# Fitting a nanobody to a TetR/AcrR family regulator

A surface that mixes leucines with acidic and basic side chains asks a binder to cover hydrocarbon while leaving nearby charges paired or exposed to water. That is the problem at this largely helical site on a TetR/AcrR family transcriptional regulator from the Acinetobacter calcoaceticus/baumannii complex. Every structure and binding outcome here comes from computation, and none has been measured.

The target sequence, possibly one domain of the protein: MNLDRHTQFLMRKEKILSVAEKLLLENNQEITLDELVAELDIAKGTLYKHFRSKNELLLELIIQNEKQILEISQKYNTDFKEYAPRYMLHHLLTPGKTILLHQLEENLTMTESKLKHLFEELYEVRQQRILAIKDITESYLKSLNYDMSICDYLSYIWSLTY

The starting nanobody (VHH): QVQLVESGGGLVQAGGSLRLSCAASGITVSDYNMAWYRQDPGKQRALVARILKSGRINYDDSVKGRFTISRDNAKNTVHLQMNSLKPEDTAVYYCNASDWETRADYWGQGTQVTVSS

Residues are numbered sequentially along each chain, without an antibody numbering scheme.

In the starting model, the binder's CDR2 loop faces an acidic stretch. Its Arg50 pairs with target Asp34, its Leu52 rests on Thr32, its Ser54 hydrogen-bonds to Glu30, and its Arg56 forms salt bridges with Glu30 and Glu35. From CDR3, Trp100 lies against a leucine-rich patch on the target, Arg103 leans on Tyr48, and Asp105 pairs with Lys44. Each variant is made from, and compared with, the best design so far, called the working design.

## E101A

The short version for E101A: predicted to bind much worse. Binder Glu101, in CDR3, only grazes target Ser53, yet with alanine the complex has no reliable predicted arrangement. So light a contact does not explain the loss. The glutamate may help shape the loop or complement the nearby target Arg52 and Lys54.

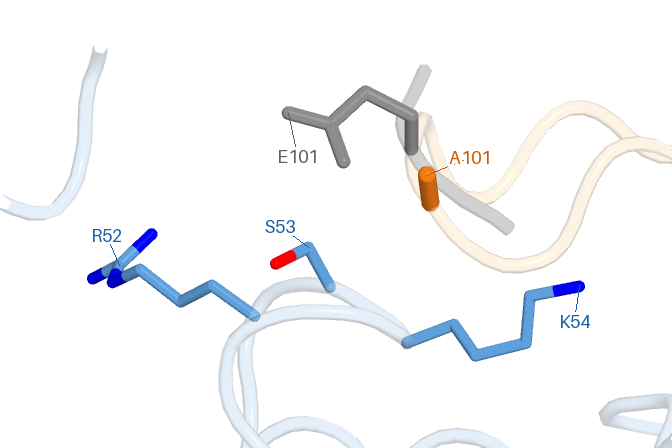
E101A overlaid on the earlier pose near target Arg52, Ser53 and Lys54, with the old side chain gray, the new one orange and target residues blue. Here and below, any dashes link polar atoms that lie close in one sampled model; a bond that most other predictions lack is treated as absent in the text.

## R103W

In complex with the target, R103W is predicted to be a strongly affinity-reducing change. Binder Arg103, also in CDR3, lies against target Tyr48. Tryptophan could in principle stack on that ring, but the variant finds no convincing placement. A rigid, neutral indole seems a poor substitute for a flexible, charged chain.

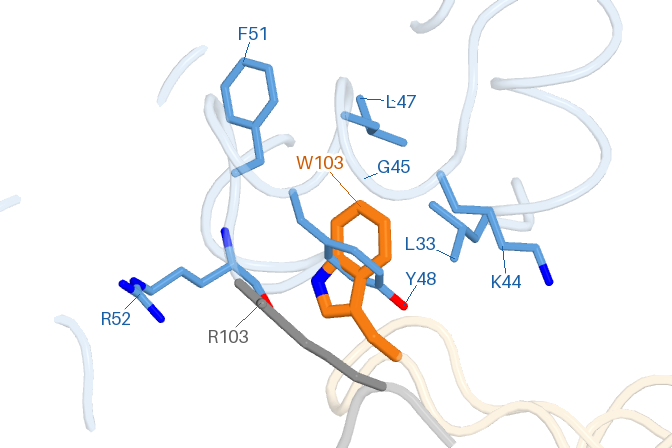
R103W overlaid on the earlier pose, among target residues including Lys44, Tyr48 and Arg52.

## S54T

The S54T variant is dropped, as it is expected to bind less well. Binder Ser54 hydrogen-bonds to target Glu30. Threonine keeps the hydroxyl, but leaves the binder's position uncertain. Its extra methyl group may crowd this part of CDR2 or strain the backbone.

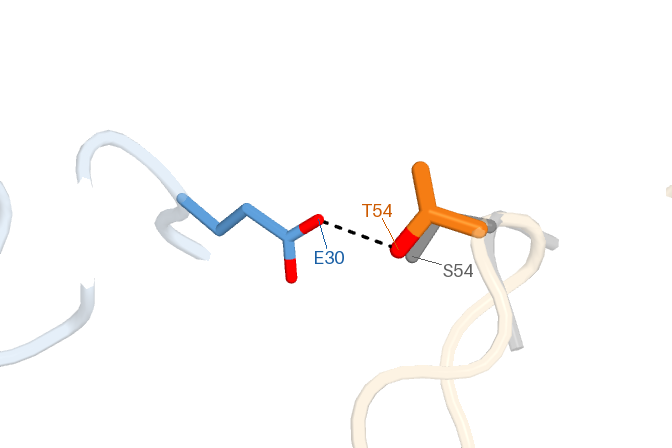
S54T beside target Glu30.

## D99S

For D99S, the short version is better predicted binding, and it becomes the working design. Neither aspartate nor serine at this CDR3 position touches the target consistently. The gain appears elsewhere, as binder Arg103 acquires a hydrogen bond to the backbone of target Arg52. Removing the charge may let the loop settle differently, so the benefit is probably indirect.

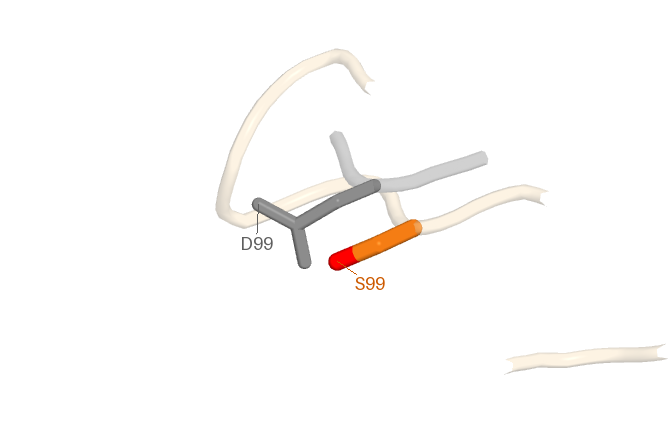
D99S, with no target residue close enough to be drawn.

## R103T

R103T is modelled as a change that sharply reduces affinity. Binder Arg103 now combines its contact on target Tyr48 with the hydrogen bond to the Arg52 backbone. With threonine, no dependable complex emerges. It can donate a hydrogen bond, but is probably too short to reach the same partner.

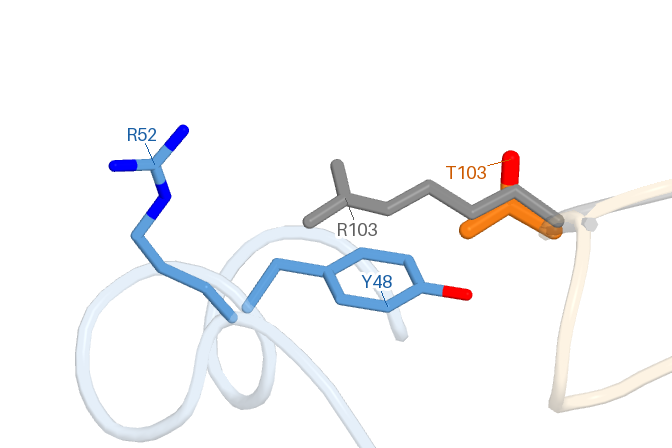
R103T overlaid on the earlier pose near target Tyr48 and Arg52.

## L52V

The L52V variant is a keeper, predicted to bind the target better. In the working design, binder Leu52 touches target Glu30 and Thr32, whereas valine touches only Thr32. The shorter side chain may preserve the useful nonpolar contact while giving the Glu30 carboxylate more room. The working design now carries D99S and L52V.

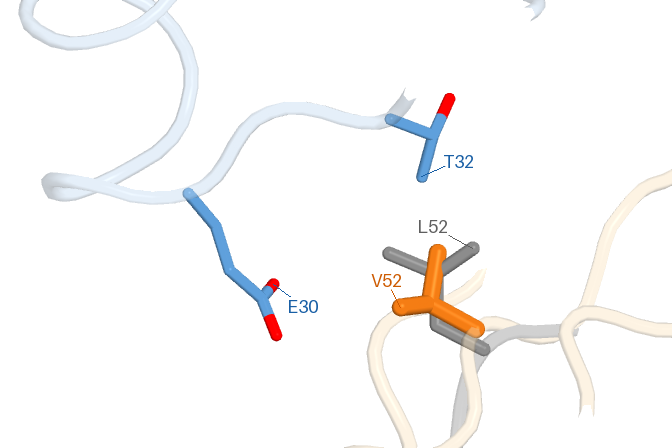
L52V beside target Glu30 and Thr32.

## R103S

R103S, in short, is expected to bind much worse. Binder Arg103 reaches both the ring of target Tyr48 and the backbone of Arg52, while the serine variant cannot be placed with confidence. As with threonine, a small hydroxyl side chain apparently cannot supply the reach and flat, charged tip of arginine.

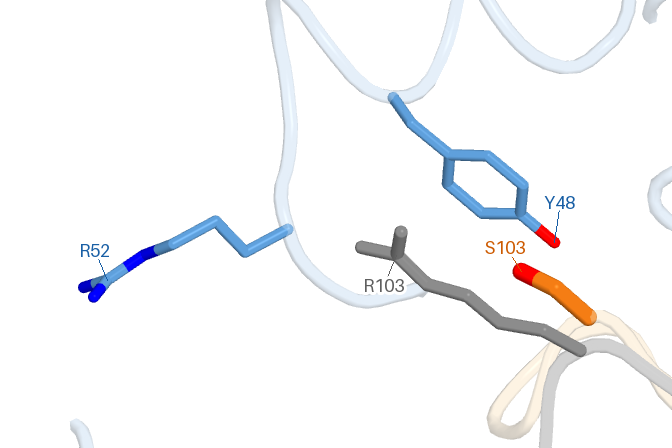
R103S overlaid on the earlier pose, with target Tyr48 and Arg52.

## W100E

For the modelled complex, W100E is a strongly affinity-reducing change. Binder Trp100 covers target Ile31, Thr32, Leu33, Leu36, Leu47, Lys54 and Leu57. Glutamate still touches Thr32, Leu33 and Lys54, adding a hydrogen bond to the Leu33 backbone and a salt bridge with Lys54, but it abandons the rest of the patch.

Elsewhere, binder Arg103 comes to rest against target Arg52, and binder Asp105 loses its salt bridge with target Lys44. The new polar bonds apparently cannot repay the lost hydrophobic burial and the cost of putting a charge among leucines.

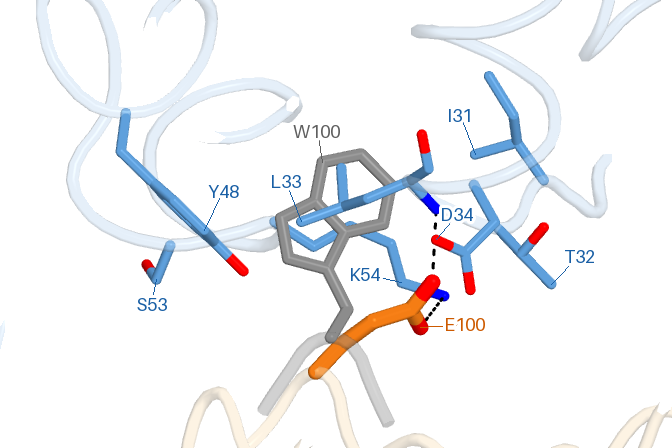
W100E among target residues including Ile31, Thr32, Leu33 and Lys54.

## S54G

The S54G variant brings no predicted gain or loss, so the working design keeps serine. Glycine gives up the hydrogen bond to target Glu30 and only brushes that residue. Since threonine keeps a hydroxyl and fares worse, small size may matter more here than the bond.

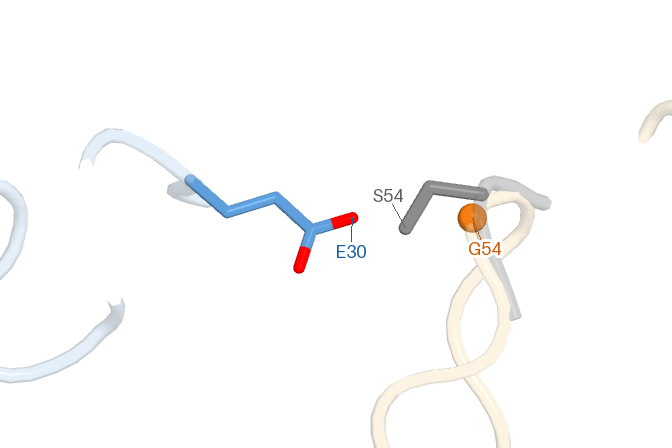
S54G next to target Glu30.

## R56N

The short version for R56N: predicted to bind far worse. Binder Arg56 lies along target Asn27 and Glu30 and forms salt bridges with Glu30 and Glu35. Asparagine leaves the complex without a well-defined geometry. Being short and neutral, it presumably can neither span the glutamates nor offset their charge.

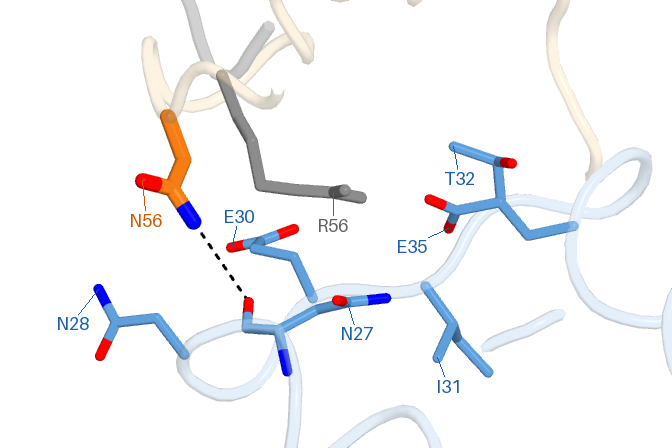
R56N near target residues including Asn27, Glu30 and Glu35.

## R103F

R103F is computed to lower affinity for the target greatly. Phenylalanine offers a ring to target Tyr48, but has no side-chain donor to replace the hydrogen bond from binder Arg103 to the target Arg52 backbone. No trustworthy arrangement results. Together with R103W, this suggests that aromatic character is not enough here.

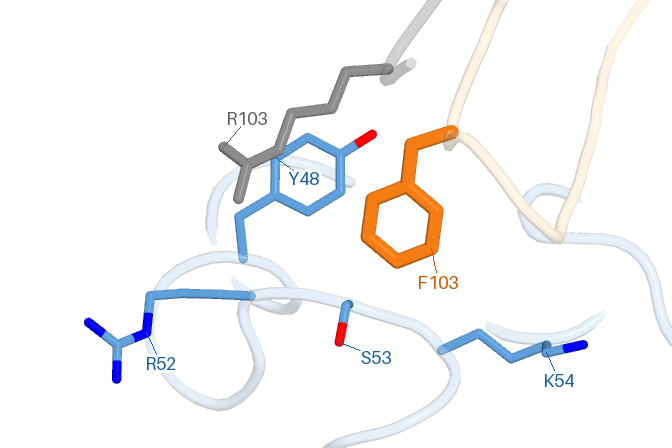
R103F near target Tyr48, Arg52, Ser53 and Lys54.

## R103L

The R103L variant is discarded, with much poorer binding expected. Leucine mimics the hydrocarbon stem of binder Arg103, but lacks its charged tip, and the binder's placement again becomes uncertain. Engaging target Tyr48 and the Arg52 backbone seems to need length and polarity together.

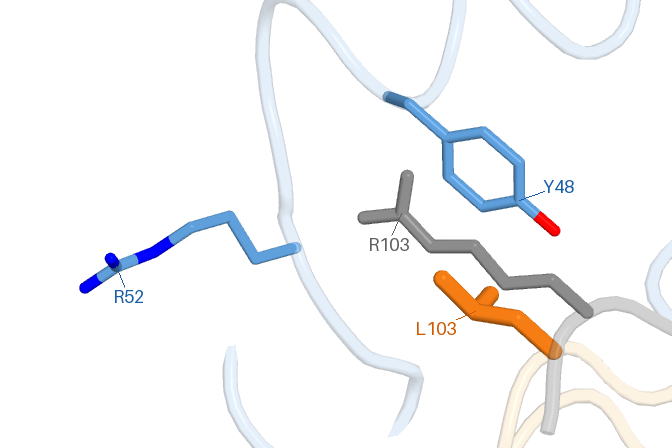
R103L alongside target Tyr48 and Arg52.

## R56K

The brief verdict on R56K is much worse predicted binding. Lysine keeps the positive charge that binder Arg56 presents to target Glu30 and Glu35, yet gives no reliable complex. Arginine's broad guanidinium group donates hydrogen bonds over a wider span than lysine's compact amine, which may be what bridging these carboxylates requires.

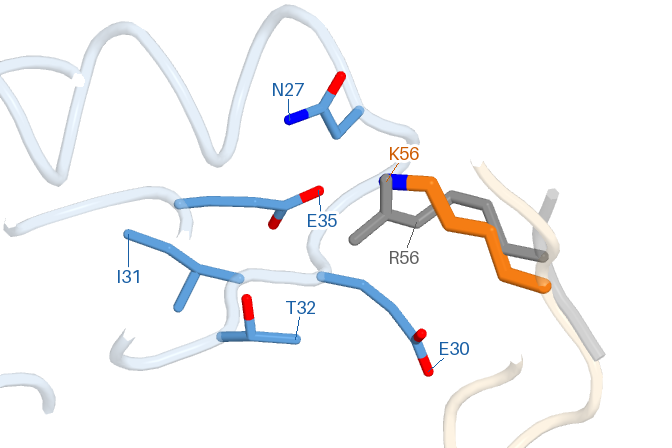
R56K near target residues including Asn27, Glu30, Thr32 and Glu35.

## R56F

In the predicted complex, R56F is a heavily affinity-reducing change. Phenylalanine has bulk to offer where binder Arg56 meets target Asn27 and Glu30, but cannot form its salt bridges with Glu30 and Glu35. The variant has no convincing placement, plausibly because a nonpolar ring leaves those acids without a partner.

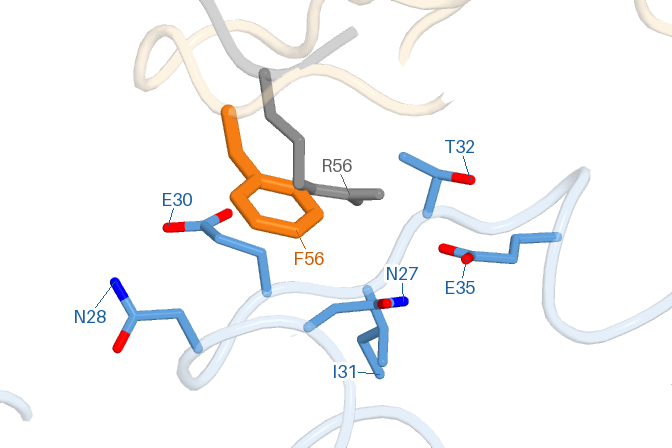
R56F among target residues including Asn27, Glu30 and Glu35.

## S54N

The S54N variant is dropped, being predicted to bind far worse. Asparagine presses against target Glu30 without making the hydrogen bond that binder Ser54 provides. Binder Trp100 gains a contact with target Ser53, but binder Arg56 loses its salt bridge with Glu30. Extra bulk probably disturbs that pairing, consistent with glycine being tolerated and threonine disfavored.

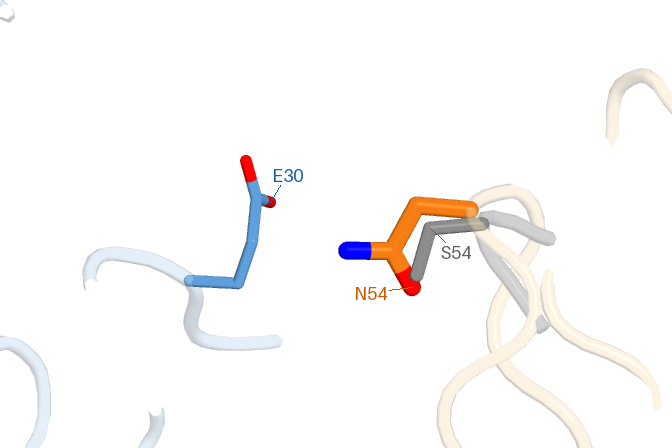
S54N and the neighboring target Glu30.

## The resulting design

The best design overall carries L52V and D99S: QVQLVESGGGLVQAGGSLRLSCAASGITVSDYNMAWYRQDPGKQRALVARIVKSGRINYDDSVKGRFTISRDNAKNTVHLQMNSLKPEDTAVYYCNASSWETRADYWGQGTQVTVSS

It is predicted to bind far better than the starting nanobody, with moderate confidence in the interface. In this model, binder Ser98 hydrogen-bonds to target Asp34, and the original salt bridge from binder Arg50 to that residue is no longer seen. Binder Asp105 still pairs with target Lys44, but also sits near the like charge of Asp34.

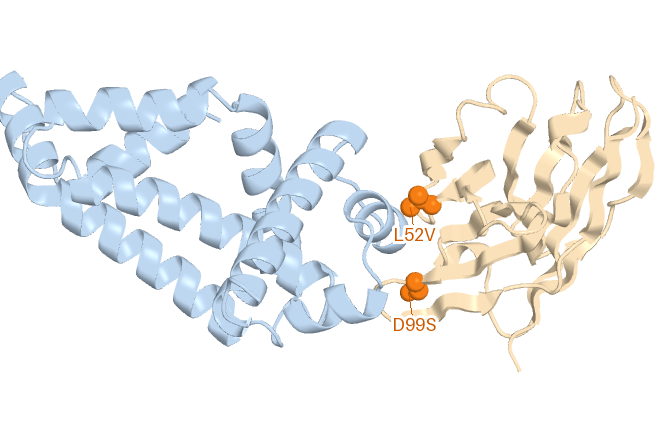
The whole final complex, with the target pale blue, the binder pale orange and the side chains that differ from the start as orange spheres.

## What this target wants from a binder

The predictions favor a large hydrophobic side chain at binder position 100, where tryptophan covers the target's leucine patch, though glutamate is the only alternative tried. They favor arginine on either side: at binder position 56 to bridge target Glu30 and Glu35, and at 103 to meet target Tyr48 and the Arg52 backbone. Every replacement tried for these arginines is predicted to bind much worse, even lysine at 56.

Near target Glu30 and Thr32, the models prefer compact binder residues, with valine at 52 and serine or glycine at 54. In CDR3, they favor serine over aspartate at 99 and glutamate over alanine at 101, although neither position makes much direct contact. They argue against putting an acid on the leucine patch, adding bulk at binder position 54, or assuming that a residue is dispensable because it hardly meets the target.